# Reshaping a minibinder against a VRR-NUC domain

A phenylalanine on a β-strand, with a leucine and valines for neighbors and helices nearby, marks one surface of the VRR-NUC domain-containing protein from Thomasclavelia. This protein is the target for an 88-residue minibinder.

Target sequence: MNPETKLQNEIMVKMSELGCIPMRRNVGLFYTQNMIPIHIGTEGEPDIEIICPNGKVLWYEIKTKKGVTRDKQDRFHNELRKLGHLVFVVRSVEQAEQIYNTYVGQTT

Starting binder: GSVTYDGRDFRLVAEYERDINELTFTQLDKRTGKSLTLSFLPTVDERSSESKEITVPIPELFARKHGVEEVTVIVSPSGSVSLEVKRR

Predicted starting complex, target first:
């Protein structure tokens, strides 16, 4: 299993345990069973959109230490941040939970 | 590169490590000792003429407690880092 895929799965489980609804953002070129190309999503989208309590949304891009972003990812992430959205690069389950506690779970 | 912004009761630290293309941003509350470190991957090319700007999400409680309205981290093509901190 790809290390980023394993980490993504673990983060999705953790966020579900915290009471969120994590959703994968599948982006790219896909084919129907009839071999018809379908473009899905927007290039640069973060890997996971996480619907959180109190109307908050987290966007996580999952990276191990070996992973790098692309220019389109950097630009899209920053456009989301300029609009006030919470977009983070996450390298561990512990980091994912700390971000949740800080931006969603704690009010004091 | 690395940069530190010191407030009375808080500290912000930004560090860029080119070898792994990682920008880290740390928010420290000096009174509690609690900190949060965030990671970003700005993808800075030494051959580019453009710096990369990252608008950092600041937790609402931290923003209200310390009077921080907005933080922008700037990474130059050379890997130098700066912070722009807008206070209330």
């Amino acid at each position: 299993m790809n290390p980023e895929t394993k980490l993504q799965n673990e983060i999705m489980v953790k966020m579900s345990e915290l009471g969120c609804i994590p959703m994968r953002r599948n982006v790219g070129l896909f084919y129907t069973q009839n071999m018809i190309p379908i473009h899905i999503g927007t290039e640069g989208e973060p890997d996971i959109e996480i619907i959180c309590p109190n109307g908050k949304v987290l966007w996580y891009e999952i990276k191990t230490k070996k992973g790098v972003t692309r220019d389109k990812q950097d630009r899209f992430h920053n456009e989301l941040r300029k609009l006030g959205h919470l977009v983070f690069v996450v390298r561990s389950v512990e980091q994912a939970e700390q971000i949740y506690n800080t931006y969603v779970g704690q009010t004091t | 590169g690395s940069v530190t912004y010191d407030g009375r009761d808080f500290r912000l630290v930004a560090e860029y490590e080119r070898d792994i293309n990682e920008l880290t941003f740390t928010q420290l509350d000096k009174r509690t000792g609690k900190s949060l470190t965030l990671s970003f991957l700005p993808t800075v090319d030494e051959r580019s003429s453009e710096s990369k700007e990252i608008t950092v999400p600041i937790p609402e409680l931290f923003a209200r407690k310390h009077g921080v309205e907005e933080v922008t981290v700037i990474v130059s093509p050379s890997g130098s880092v700066s912070l722009e901190v807008k206070r209330r």

All structures and effects on binding are computed, and none has been tested by experiment. Each round makes one change to the baseline, the best binder so far.

## Round 1: L41A

Introducing L41A into strand 4 of the binder increases its predicted affinity. The starting design has no reliably modeled binding mode, whereas A41 rests against target V68 and forms main-chain hydrogen bonds with T69. The smaller side chain probably lets the two backbones approach. L41A joins the baseline.

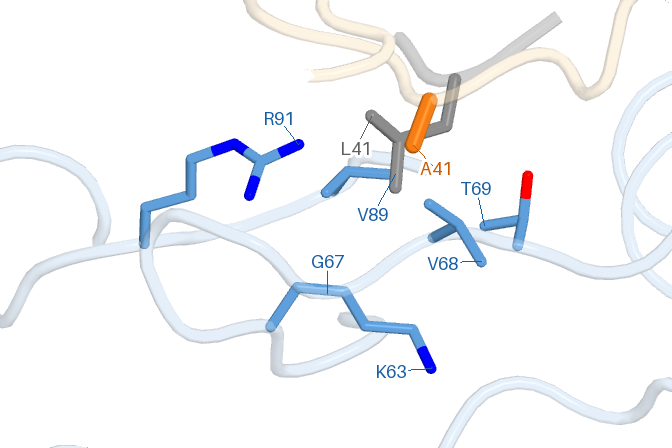
L41A near target V68, T69 and V89, with the old side chain gray, the new one orange and target residues blue. Dashes in these pictures mark polar contacts in a single prediction; some don't hold up in repeat predictions, and the text doesn't count them.

## Round 2: S39G

S39G, also on strand 4, raises predicted affinity and is carried forward. Serine hydrogen-bonds to target Q95, while glycine pairs its backbone with target V89, as neighboring β-strands do.

The wider interface shifts too. Binder T37, L38 and F40 gain contacts with target Q95, Y103 and F88, respectively, while binder T43, K52 and E53 lose polar links to target D74, D71 and N78. Removing the side chain may let strand 4 lie closer to the target's strand.

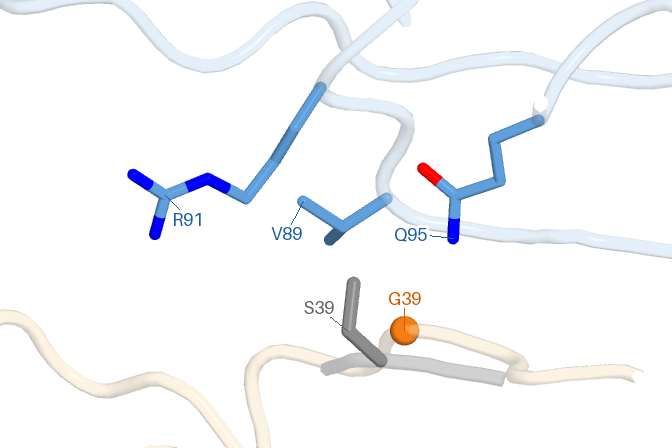
S39G beside target V89, R91 and Q95.

## Round 3: N21D

Taken alone, the N21D variant is predicted to bind far less tightly than the baseline. On strand 3, asparagine only grazes target R70, and aspartate hydrogen-bonds to target T69. That bond does not explain the loss, although a new charge at an interface can be costly to strip of water. N21 stays.

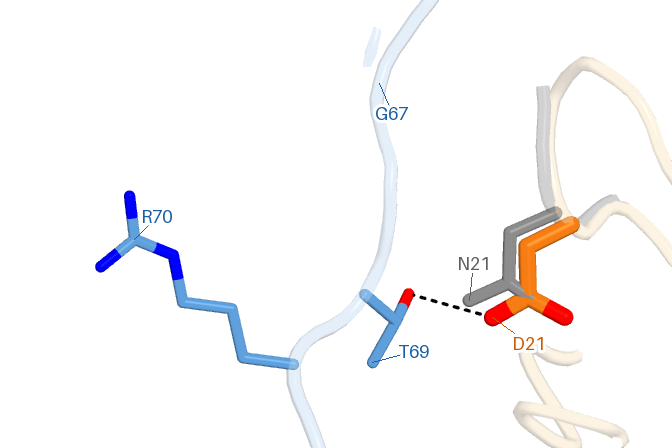
N21D with target G67, T69 and R70.

## Round 4: G39A

Introduced into strand 4, G39A is a large setback for predicted binding. The backbone bond to target V89 survives, and binder I20 even gains contact with target K66, so the contacts offer no clear cause. Since glycine outperforms both serine and alanine, there may be too little room here for a side chain.

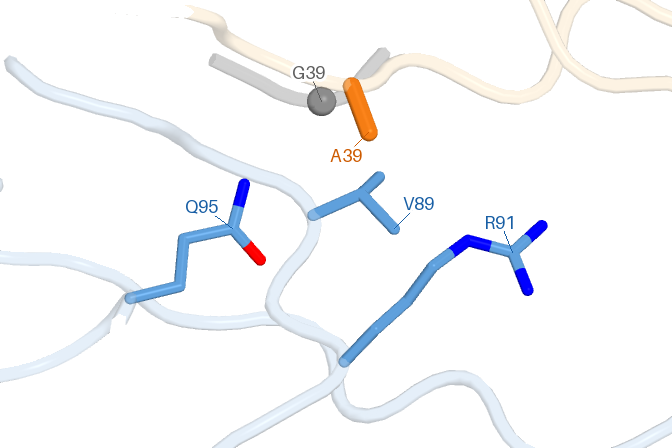
G39A beside target V89, R91 and Q95.

## Round 5: L38Y

The L38Y variant's computed affinity is far lower than the baseline's. From strand 4, leucine nestles among target F88, I99 and Y103, a hydrophobic patch suited to its branched hydrocarbon. With tyrosine, the binder cannot be placed reliably. The rigid ring and its hydroxyl may be too large or too polar for this patch.

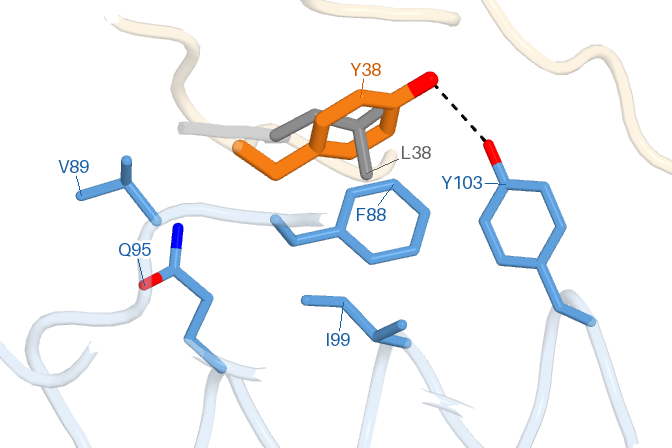
L38Y among target F88, I99 and Y103.

## Round 6: F40G

Introducing F40G sharply decreases predicted affinity. This strand 4 phenylalanine lies against target R81 and F88, and with glycine no dependable complex emerges. An aromatic ring is a good partner for both arginine and another ring. Glycine gives up that surface and may also loosen the strand.

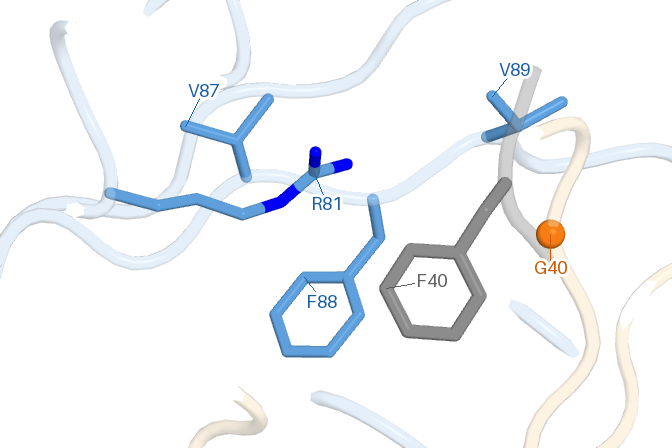
F40G with target R81, V87, F88 and V89.

## Round 7: A41Y

Putting A41Y into strand 4 greatly lowers modeled affinity. In the current baseline, alanine only brushes target D74 and V89, and tyrosine leaves the binding mode uncertain. Leucine did likewise in the starting design, which suggests that bulk fits poorly here. Light contact need not mean spare room.

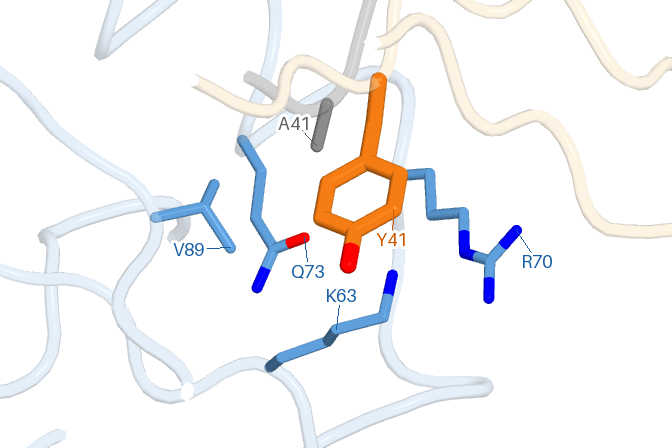
A41Y near target K63, R70, Q73 and V89.

## Round 8: S35Q

On its own, the S35Q variant is expected to bind about as tightly as the baseline. Serine, on strand 4, skims target Q98, and glutamine hydrogen-bonds to it through the binder's backbone. Such a bond does not need the longer side chain, which may be why it brings no benefit. S35 stays.

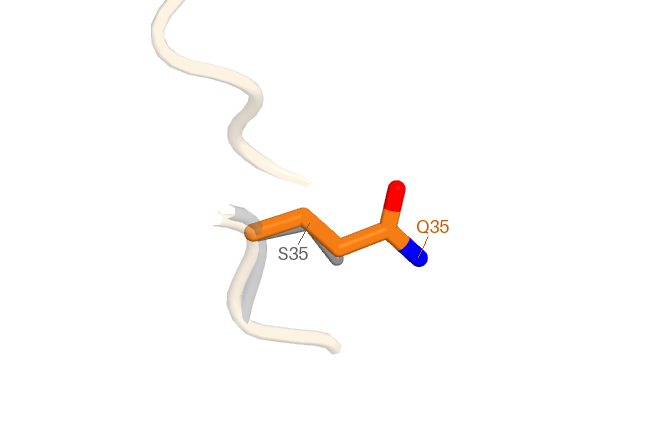
S35Q, with no target residue close enough to draw.

## Round 9: K52R

K52R, on strand 5, is a neutral change for predicted binding. Lysine and arginine both form a salt bridge with target D74, so either positive group appears to serve. The baseline keeps lysine.

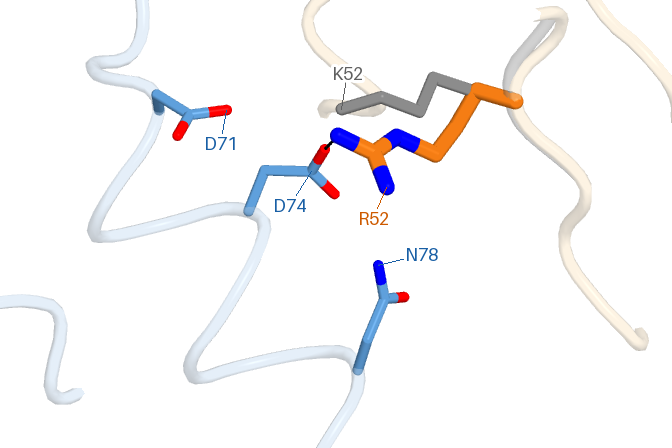
K52R with target D71, D74 and N78.

## Round 10: F40V

The F40V variant's modeled affinity falls far below the baseline's. Valine still reaches target R81 from strand 4 but misses F88. Binder E22 also loses its packing against target R91, and binder K52 its salt bridge to target D74.

New hydrogen bonds from binder N21, Q27 and A41 to target D74, Y103 and R81, respectively, do not compensate. Valine suits strands well, so this result and F40G together point to the ring as the likely missing piece.

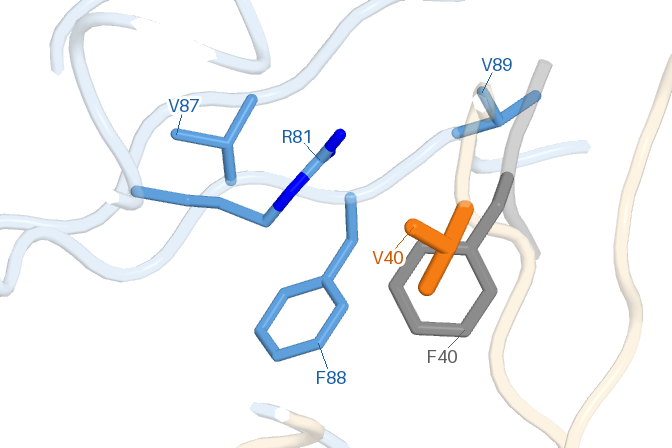
F40V with target R81, V87, F88 and V89.

## Round 11: E22Q

Introducing E22Q into strand 3 steeply decreases predicted affinity. Glutamate lies along target R91 and forms a salt bridge with it, while the glutamine variant finds no convincing placement. Because the two side chains are nearly the same shape, the lost negative charge is the likeliest cause.

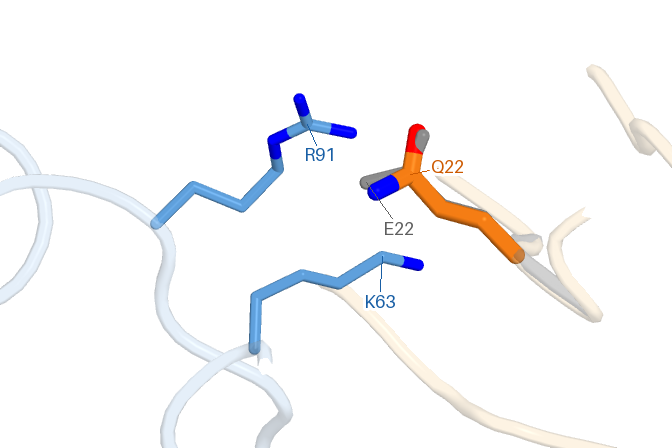
E22Q, laid onto the earlier design's pose, with target K63 and R91.

## Round 12: S35A

With S35A, the binder keeps roughly the same predicted affinity. As with glutamine, a faint contact with target Q98 becomes a backbone hydrogen bond. This strand 4 position seems indifferent among the three side chains, and the baseline is unchanged.

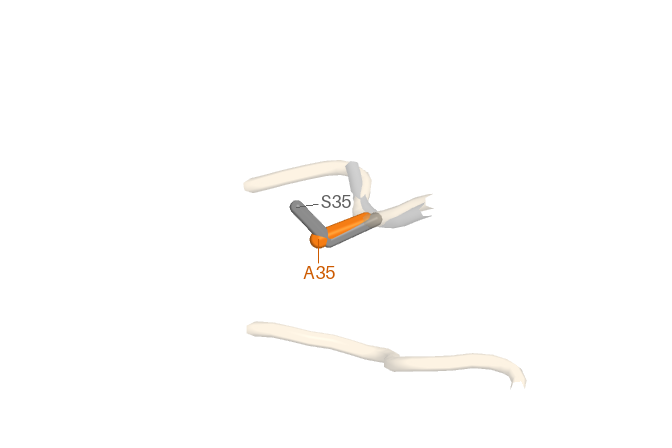
S35A, with no target residue within drawing range.

## Round 13: P42L

Taken alone, the P42L variant is predicted to bind far more tightly, and it becomes the baseline. In the loop after strand 4, proline and leucine alike scarcely touch target D74, so direct contact does not explain the gain.

The differences lie elsewhere. Binder I20 pairs its backbone with target T69, binder N21 settles against the same threonine, and binder E22 shifts its packing from target R91 to V89. Proline restricts backbone geometry, and replacing it may let the binder seat itself better.

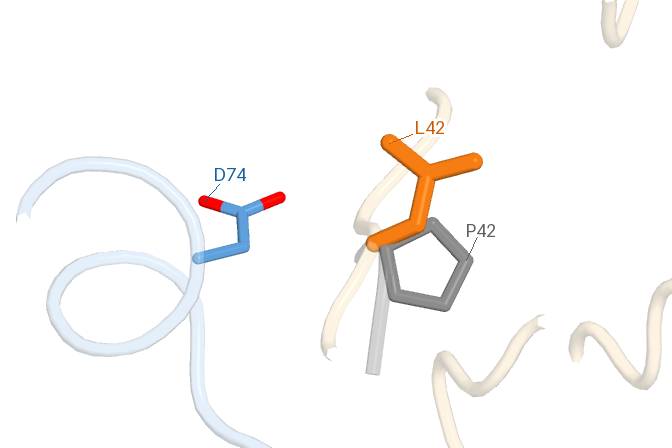
P42L beside target D74.

## Round 14: L36V

Introduced into strand 4, L36V is neutral for computed binding and is not retained. Valine meets target Q98, I99 and T102 just as leucine does, so a smaller aliphatic group appears sufficient. Binder Q27 gains a hydrogen bond to target Y103, while binder S35 and T43 lose bonds to target Q98 and D74.

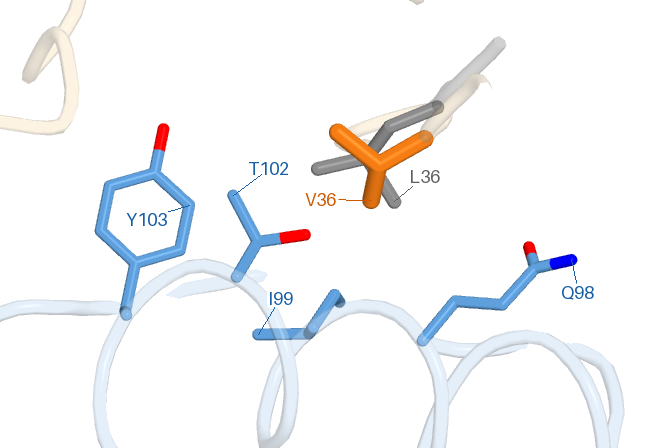
L36V with target Q98, I99, T102 and Y103.

## Round 15: P59L

The P59L variant's predicted affinity is far lower than the baseline's. This loop proline sits snugly against T102 and Y103 on a target helix, which leucine hardly reaches. Its compact ring probably supplies both fit and loop shape. The same substitution helped at binder position 42, where proline made little contact.

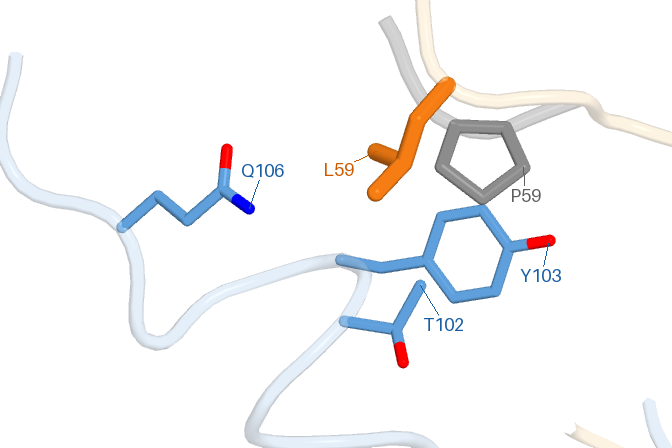
P59L near target T102, Y103 and Q106.

## Round 16: L36Y

Introducing L36Y into strand 4 decreases modeled affinity. Tyrosine keeps leucine's contacts with target Q98 and T102 but loses I99, and binder T43 loses a hydrogen bond to target D74. The valine variant lost that bond without penalty, so poorer hydrophobic packing against target I99 is the more plausible explanation.

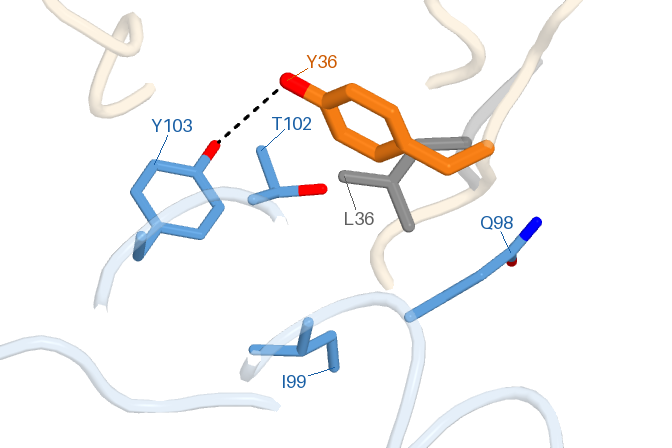
L36Y with target Q98, I99, T102 and Y103.

## Round 17: D19H

With D19H, predicted affinity holds about steady. Both residues merely graze target V68 from a binder loop, suggesting that charge matters little here. Binder I54 gains contact with target R81 to no evident benefit, and D19 stays.

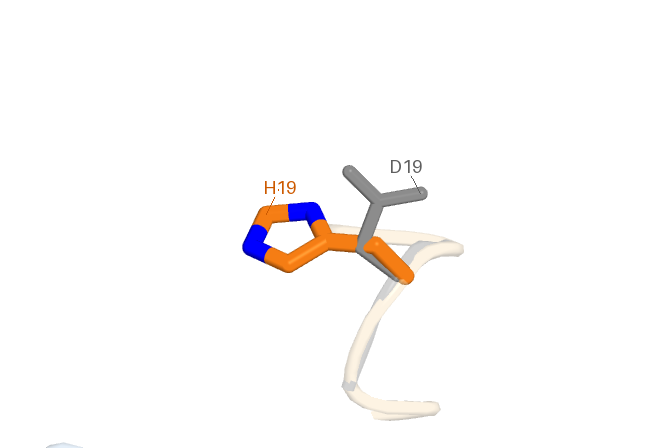
D19H, with no target residue near enough to show.

## Round 18: I20Y

By itself, the I20Y variant is expected to bind about as tightly as the baseline. The loop isoleucine pairs its backbone with target T69, whereas tyrosine only skims target G67, T69 and R91. Binder I54 again meets target R81. The backbone bond may be dispensable, or its loss may be offset. I20 stays.

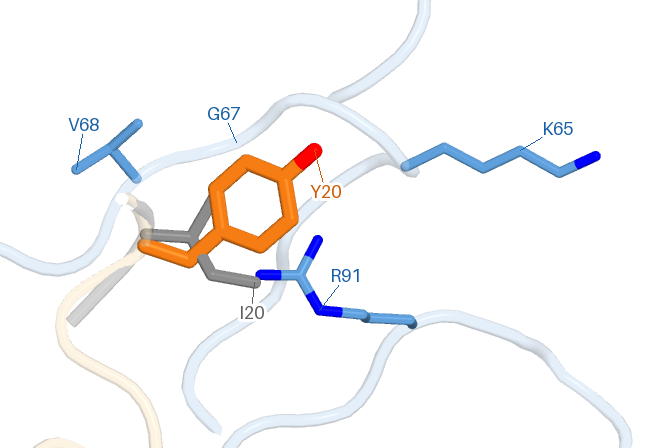
I20Y near target K65, G67, V68 and R91.

## Round 19: D19S

Introduced into the same loop, D19S is a neutral change for predicted binding. Serine, like aspartate, makes only glancing contact with target V68, and a new backbone hydrogen bond from binder N21 to target T69 brings no clear gain. The position appears tolerant, and the baseline stands.

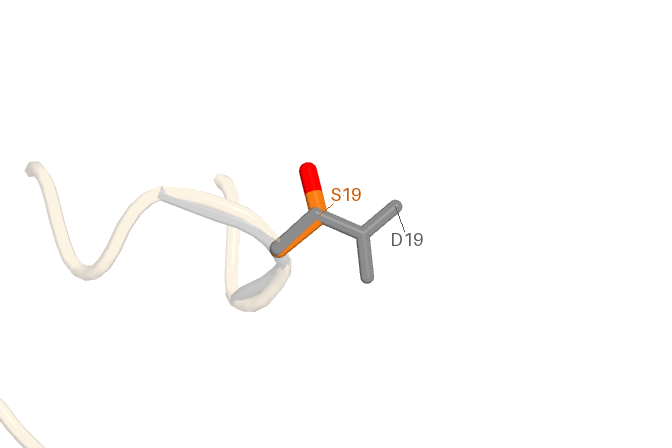
D19S, with no target residue close enough to appear.

## What this target wants from a binder

The best design is the baseline from round 13, carrying L41A, S39G and P42L. Its interface is modeled with confidence, and its predicted binding is far better than that of the start.

Final binder: GSVTYDGRDFRLVAEYERDINELTFTQLDKRTGKSLTLGFALTVDERSSESKEITVPIPELFARKHGVEEVTVIVSPSGSVSLEVKRR

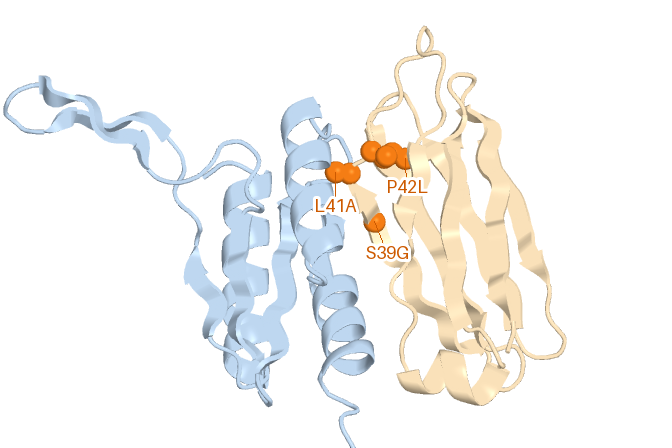
The whole final complex, with the target pale blue, the binder pale orange and side chains that differ from the start as orange spheres.

The predictions favor an interface built on binder strand 4, with glycine at 39 pairing against the backbone of target V89 and a small alanine at 41. Hydrophobic side chains flank the glycine: L38 against target F88, I99 and Y103, and aromatic F40 against target R81 and F88. Binder position 36 takes leucine or valine, either of which reaches target I99.

Beyond that strand, they favor binder E22 for its salt bridge with target R91, neutral asparagine at 21, leucine over proline at 42, and proline at 59 against target T102 and Y103. Lysine or arginine serves at binder position 52 opposite target D74, and binder positions 19, 20 and 35 tolerate the changes tried.

On the binder, the predictions argue against a side chain at 39, bulk at 41, tyrosine at 36 or 38, aspartate at 21, neutralizing 22, and giving up the ring at 40 or 59. An added hydrogen bond is, on its own, a poor guide to predicted affinity for this target.